The target is the HPt domain-containing protein from Marispirochaeta aestuarii.

Target sequence: METPFNQSMLQEIYEGDTDLFMELMEMVQNRVFDDMEEIRTLIRRNEHRQLRHKVHQTKSMLVSIAAGPSVSAAENLEAAVREGRDAEYSSLFSSLVFEIRALIAYYKEGNWRSHF

Starting nanobody, numbered sequentially along the chain: QVQLVESGGGLVQAGGSLRLSCVVSGSISSIDELGWYRQAPGKQRELVAAIFSLGITNYVDSVKGRFTISKDNAKKTVYLQMNSLKPEDTADYFCNLFGFSYGRYDVWGQGTQVTVSS

Here is the predicted structure of the unmutated complex.
């Protein structure tokens, strides 16, 4: 199983500053589930402009913590929204939720520290 | 208050099958989204399978084609059918709710042990 973080990006962005990384991860954990709920609602209502904006915001937050697989899932959903491929929204959103849940579980287990 | 109880683990030969159950109880009306995790000795806990609303499922590559997640809302139960088991599937298996309806509960049960012998 691939790790939920891009190890080279973690080192490049944070340069061993685990306190900064933890601070950003706490911010992500406090927001990301609200973002996922909002995205689910926007998909259900087919609110294209608001959905595009929220998915982009969520992606940017995931980039800040070098969450490679989650960023890729967010990019796929963002592209589908940009191109109006609404038949794919639910499946791509489920992939994003899957990666975010994997990320949070990995972070809480503490093994991410070995990459700093 | 939500509680999760895993069961169905055991000792099985490589190539064998097991079906795990996760019974969800407490103040819930339905199971929307749930993941199965596993943790081998000395390893980190990893998400291996998930089921979402509308029946959408996701799996990590190492279990695709061998594991199937399903749910029975009437019984408030989620299953993990594990076929073609390999020794590397040996782990404690846990379920946990993803569901936005249930907030951000981080409650884990005791898990159920799966041991796959060669």
């Amino acid at each position: 199983m691939e790790t939920p973080f891009n190890q080279s990006m973690l080192q490049e962005i944070y340069e061993g500053d685990t306190d900064l990384f933890m601070e950003l991860m706490e911010m992500v954990q406090n927001r990301v589930f609200d973002d996922m709920e909002e995205i689910r609602t926007l998909i259900r209502r087919n609110e294209h402009r608001q959905l595009r904006h929220k998915v982009h915001q969520t992606k940017s937050m995931l980039v800040s913590i070098a969450a490679g697989p989650s960023v890729s899932a967010a990019e796929n959903l963002e592209a589908a929204v940009r191109e109006g491929r609404d038949a794919e929204y639910s499946s791509l959103f489920s992939s994003l939720v899957f990666e975010i849940r994997a990320l949070i579980a990995y972070y809480k287990e503490g093994n991410w520290r070995s990459h700093f | 208050q939500v509680q999760l109880v895993e069961s169905g683990g055991g000792l099985v030969q490589a190539g064998g099958s097991l079906r795990l159950s996760c019974v969800v109880s407490g103040s819930i009306s339905s199971i929307d989204e749930l993941g199965w995790y596993r943790q081998a000795p000395g390893k980190q806990r990893e998400l291996v399978a998930a089921i979402f609303s509308l029946g959408i499922t996701n799996y990590v590559d190492s279990v695709k084609g061998r594991f199937t997640i399903s749910k029975d809302n009437a019984k408030k139960t989620v299953y993990l059918q594990m076929n073609s088991l390999k020794p590397e599937d040996t782990a404690d298996y846990f379920c946990n709710l993803f569901g936005f309806s249930y907030g951000r509960y981080d409650v884990w049960g005791q898990g159920t042990q799966v041991t796959v012998s060669s």

All structures and binding effects here are computed predictions, not experimental measurements.

How would you characterise the predicted binding of L34M+F52D+F98L?

Result: Greatly improved, making this the incumbent. In the binder's CDR2, Phe52 lay against target Ser94, Val97 and Phe98, whereas Asp52 only grazes Ser94. In CDR3, Leu98 keeps contact with target Arg101 and adds Phe33, while CDR1's Met34 just reaches Arg101. Binder Asp32 also gains a salt bridge to target Arg40. No single substitution can take the credit.

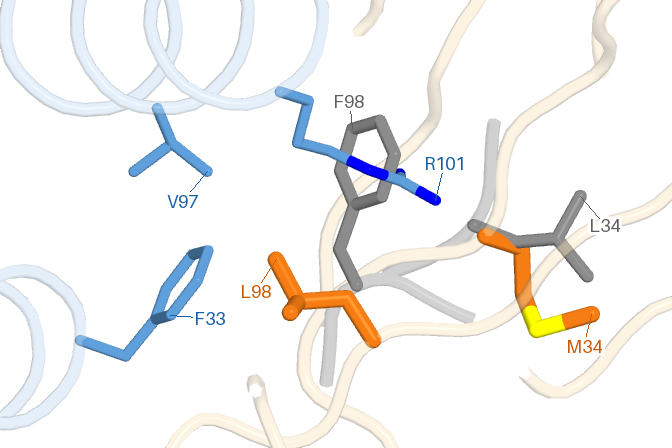
F98L and L34M with target Phe33, Val97 and Arg101; old side chains are gray, new ones orange and target residues blue. Here and below, any dashes link polar atoms that lie close in one sampled model; the description keeps to bonds found in a majority of the models.

Is I28V+M34L+D52L predicted to bind more strongly or more weakly than the incumbent?

Result: Much more weakly, with no reliable pose. Binder Ile28 had no steady contact, and Met34 and Asp52 only brushed the target, so the contacts leave this loss unexplained.

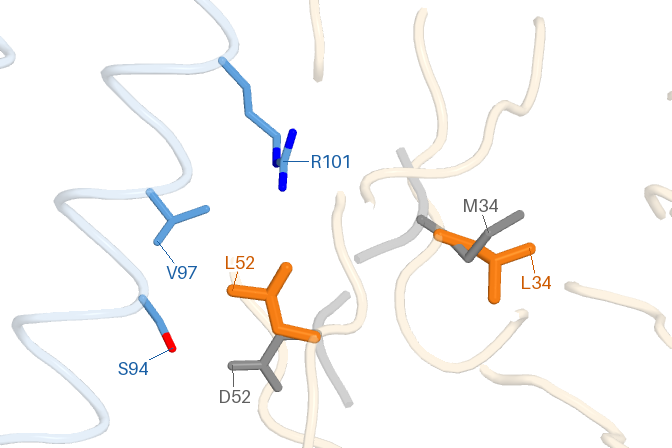
D52L and M34L with target Ser94, Val97 and Arg101.

Is modelled binding better after Y102G, or not?

Result: Not better; about unchanged, so the incumbent stays. CDR3's Tyr102 had no lasting contact, and glycine only skims target Glu37. The ring appears dispensable.

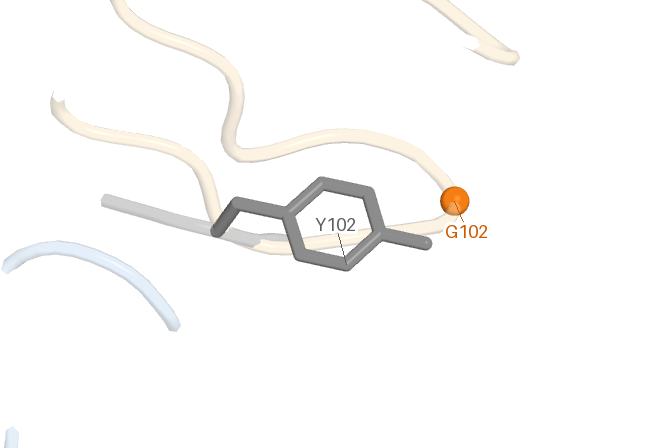
Y102G, with the old binder laid onto the new pose and no target residue close enough to draw.

What is the expected affinity change for E33W+N58W+L98I?

Result: A large decrease, and the binder cannot be placed with confidence. Its Glu33 had paired with target Arg101, its Asn58 had hydrogen-bonded to Ser94 and Ser95, and its Leu98 had rested on Phe33 and Arg101. Bulky tryptophans may not fit here, though the effects cannot be separated.

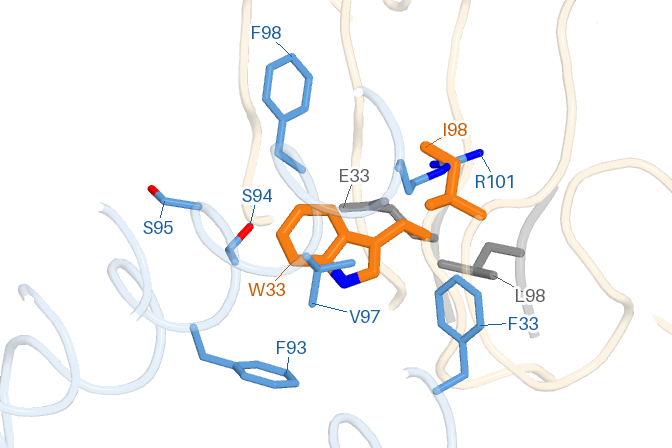
E33W and L98I laid onto the earlier pose, with target residues including Phe33, Val97 and Arg101.

What does D32Y do to predicted binding?

Result: It impairs it severely. CDR1's Asp32 formed a salt bridge with target Arg40, while neutral tyrosine finds no steady partner. Because this substitution stands alone, it suggests that the charge pair matters.

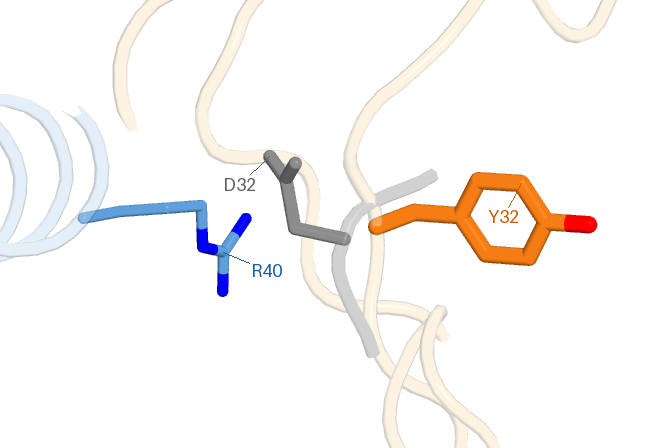
D32Y with target Arg40.

Is D32N+I56R a stronger or weaker binder in the prediction?

Result: Far weaker. Binder Asn32 resembles aspartate in shape but lacks its charge, and loses target Arg40. In CDR2, Arg56 keeps isoleucine's contacts with target Ser90 and Ser94 but drops Ser91, and the pose shifts. Binder Glu33 picks up Arg40, apparently without compensating.

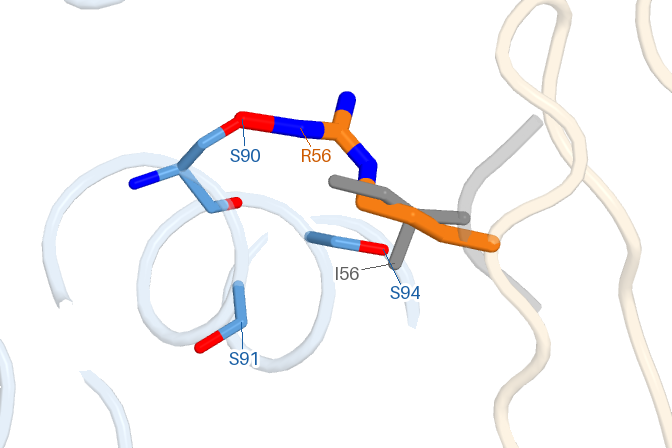
I56R with target Ser90, Ser91 and Ser94.

Is computed binding better after D52W+D106E?

Result: No, it is much worse. CDR3's Glu106 preserves the salt bridge to target Lys108, and binder Trp52 covers target Ser94, Val97 and Phe98, as the original phenylalanine did. However, binder Asp32 loses target Arg40, and binder Glu33 switches from Arg101 to Arg40. A large ring at 52 may gain packing at its neighbours' expense.

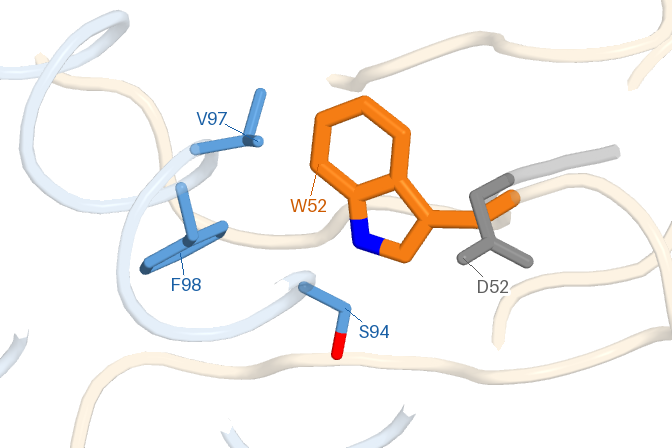
D52W with target Ser94, Val97 and Phe98.

What affinity change is expected for E33A?

Result: An increase, and E33A is carried forward. This CDR1 position gives up its salt bridge with target Arg101, and alanine makes no steady contact. Elsewhere, binder Arg45 gains a salt bridge to target Glu109, binder Asp52 hydrogen-bonds to Ser94, and binder Leu98 leaves Phe33 but gains a backbone hydrogen bond with Arg101. The smaller residue may let the surrounding interface settle better.

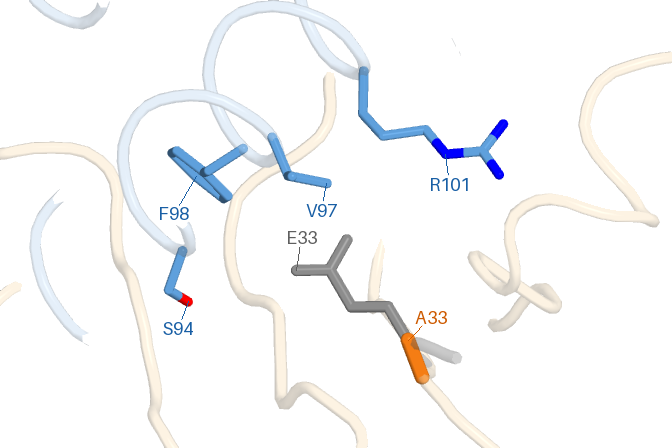
E33A with target Ser94, Val97, Phe98 and Arg101.

How does predicted binding respond to A50V+I56Y+F100P?

Result: It is greatly impaired. In CDR2, Val50 still meets target Phe98, and Tyr56 adds Ser91 to Ser90 and Ser94. CDR3 changes more: Phe100 nestled among target Phe33, Met36, Glu37, Arg40, Phe93 and Val97, but proline scarcely reaches Glu37, and the binder shifts. Vacating this largely hydrophobic patch is a likely cause.

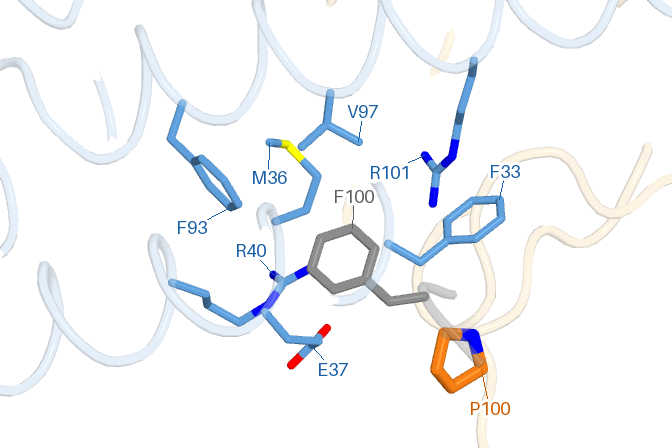
F100P with target residues including Phe33, Met36, Phe93 and Val97.

Should we expect L98E+F100I to bind more strongly or more weakly than the incumbent?

Result: Much more weakly, by prediction. Binder Glu98 trades leucine's backbone hydrogen bond with target Arg101 for a salt bridge, but Ile100 holds none of phenylalanine's contacts. Hydrophobicity alone may be insufficient at 100 without the ring's reach and flat shape.

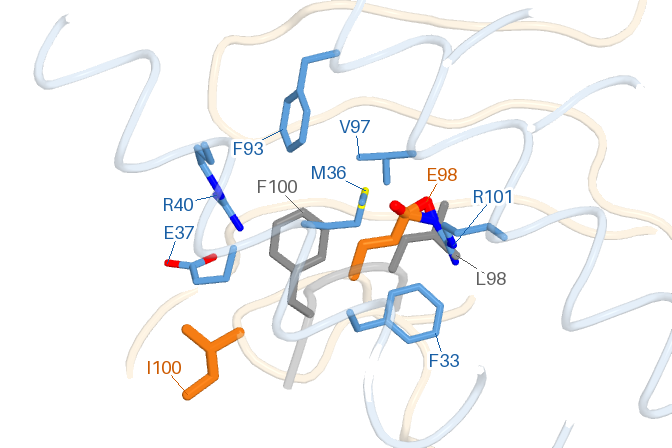
F100I and L98E with target residues including Phe33, Phe93 and Arg101.

Does modelled binding improve with I28V+D52N+G99R, or not?

Result: It does not. It is far worse, and no trustworthy pose emerges. Binder Asp52 had hydrogen-bonded to target Ser94, and binder Gly99 had a backbone hydrogen bond with Arg101, while Ile28 had no steady partner. This trial alone cannot assign the blame.

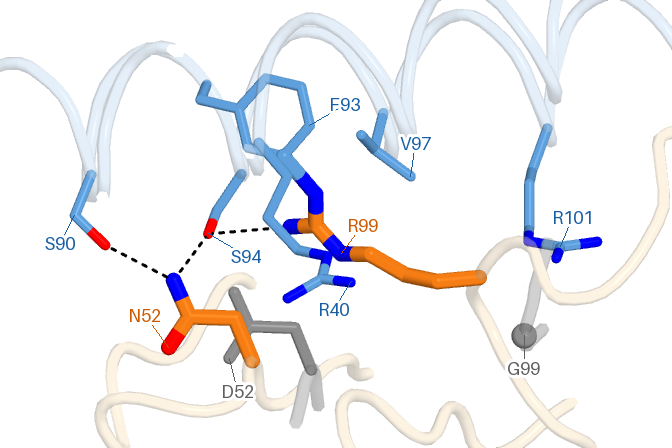
G99R and D52N with target residues including Arg40, Ser94 and Arg101.

What is the expected affinity change for G99R alone?

Result: A large decrease. This CDR3 position keeps its backbone bond with target Arg101, but the framework's Arg45 and Leu47 lose target Glu109 and Ala102, respectively. A long, positive side chain near Arg101 may disturb how the binder sits, which could also account for the previous trial.

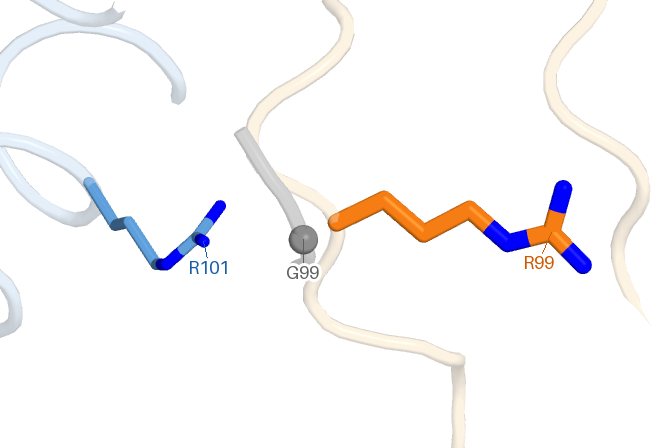
G99R with target Arg101.

How would you describe the predicted effect of I56T on binding?

Result: Strongly impaired. Binder Ile56 spanned target Ser90 and Ser94, while the smaller, polar threonine reaches only Ser94. Binder Asp52 also loses its hydrogen bond to that serine. Even against polar residues, isoleucine's shape seems to matter.

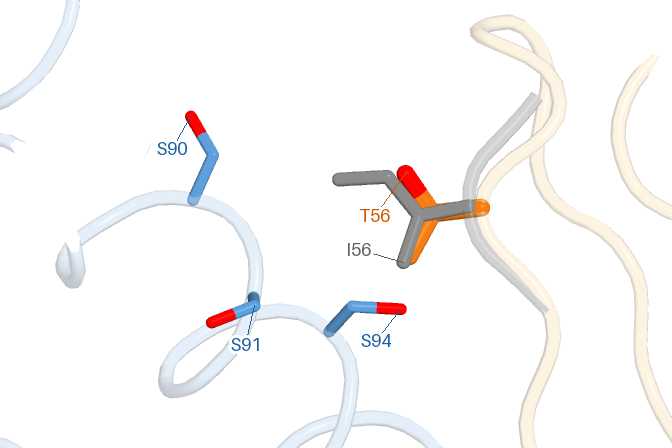
I56T with target Ser90, Ser91 and Ser94.

Is F100H+R104D computed to be a stronger or weaker binder than the incumbent?

Result: Much weaker. Of the patch that binder Phe100 covered, histidine retains only target Phe33, suggesting that a smaller, polar ring is a poor substitute. Also in CDR3, Asp104 loses arginine's faint contact with target Lys108, and this charge reversal may contribute.

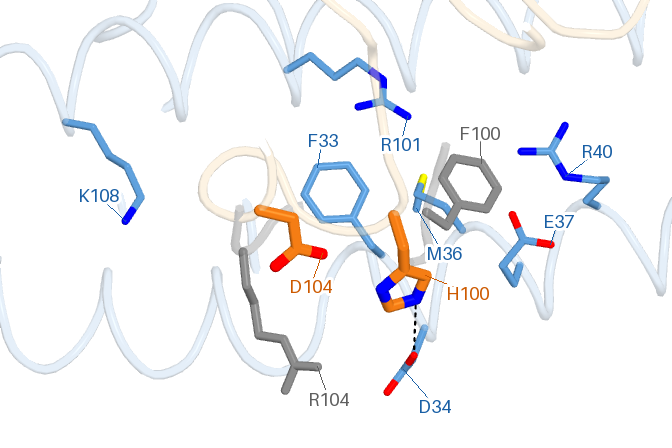
F100H and R104D with target residues including Phe33, Met36 and Lys108.

Is predicted binding better after L54E+Y105L, or not?

Result: Better, yes, and both substitutions are kept. CDR2's Leu54 grazed target Ser90; glutamate also approaches Arg44, perhaps drawn by its opposite charge. CDR3's Leu105 brushes target Lys108 as tyrosine did, and binder Arg45 adds a backbone hydrogen bond with target Glu109. These light contacts do not reveal which substitution helps.

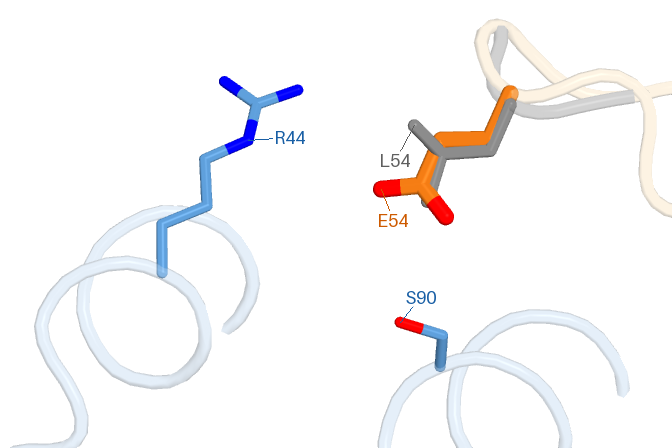
L54E with target Arg44 and Ser90.

What change in affinity is expected from N58F?

Result: A large decrease, with no dependable pose. CDR2's Asn58 hydrogen-bonded to target Ser94 and Ser95 while leaning on Phe98. Phenylalanine's side chain is bulkier and cannot make those bonds, a plausible explanation that agrees with the earlier trial containing N58W.

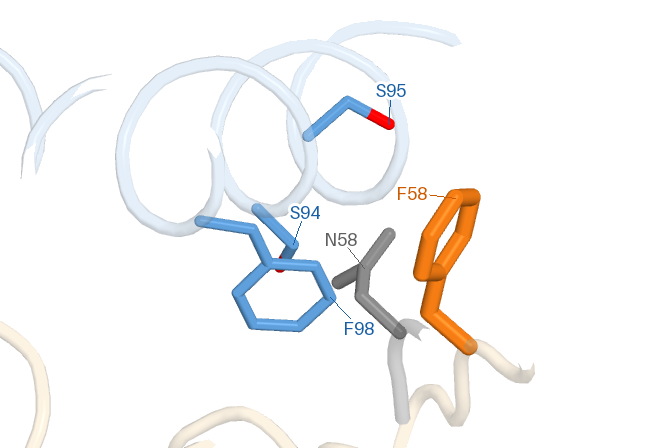
N58F with target Ser94, Ser95 and Phe98.

The best design overall carries E33A+L34M+F52D+L54E+F98L+Y105L. It has a confidently modelled interface and is predicted to bind far better than the start.

Final sequence: QVQLVESGGGLVQAGGSLRLSCVVSGSISSIDAMGWYRQAPGKQRELVAAIDSEGITNYVDSVKGRFTISKDNAKKTVYLQMNSLKPEDTADYFCNLLGFSYGRLDVWGQGTQVTVSS

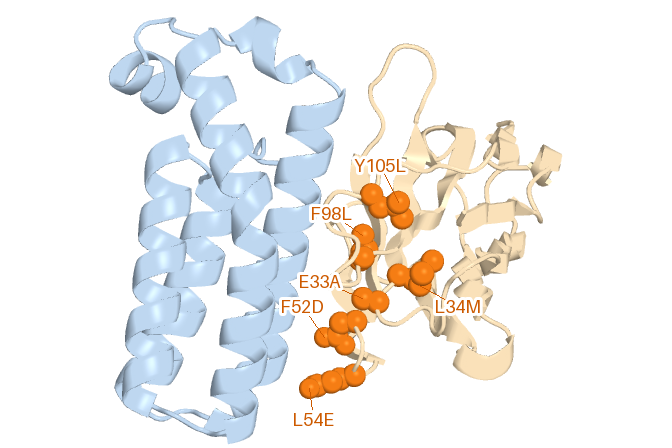
The final complex, with the target pale blue, the binder pale orange and side chains that differ from the start as orange spheres.

For this target, the predictions favor phenylalanine at binder position 100, filling the patch around target Phe33, Met36, Phe93 and Val97. Along the target's Ser90, Ser94 and Ser95, they favor the binder's Ile56 for packing and its compact Asp52 and Asn58 for hydrogen bonds. Near target Arg101, they favor small Ala33 and Gly99 in the binder, with Leu98 alongside. Binder Asp32 is worth keeping, although its salt bridge to target Arg40 is not among the final design's main contacts.

Around this core, binder Leu47, Ala50 and Val60 give target Phe98 a nonpolar surface, binder Gln44 and Arg45 engage target Asn111 and Glu109, and binder Arg104 pairs with target Glu26.

The predictions disfavor tyrosine at binder position 32, threonine at 56, phenylalanine at 58 and arginine at 99, each tested alone. Less certainly, since the evidence comes from combined substitutions, they also disfavor large hydrophobic residues at 52 and proline, isoleucine or histidine at 100.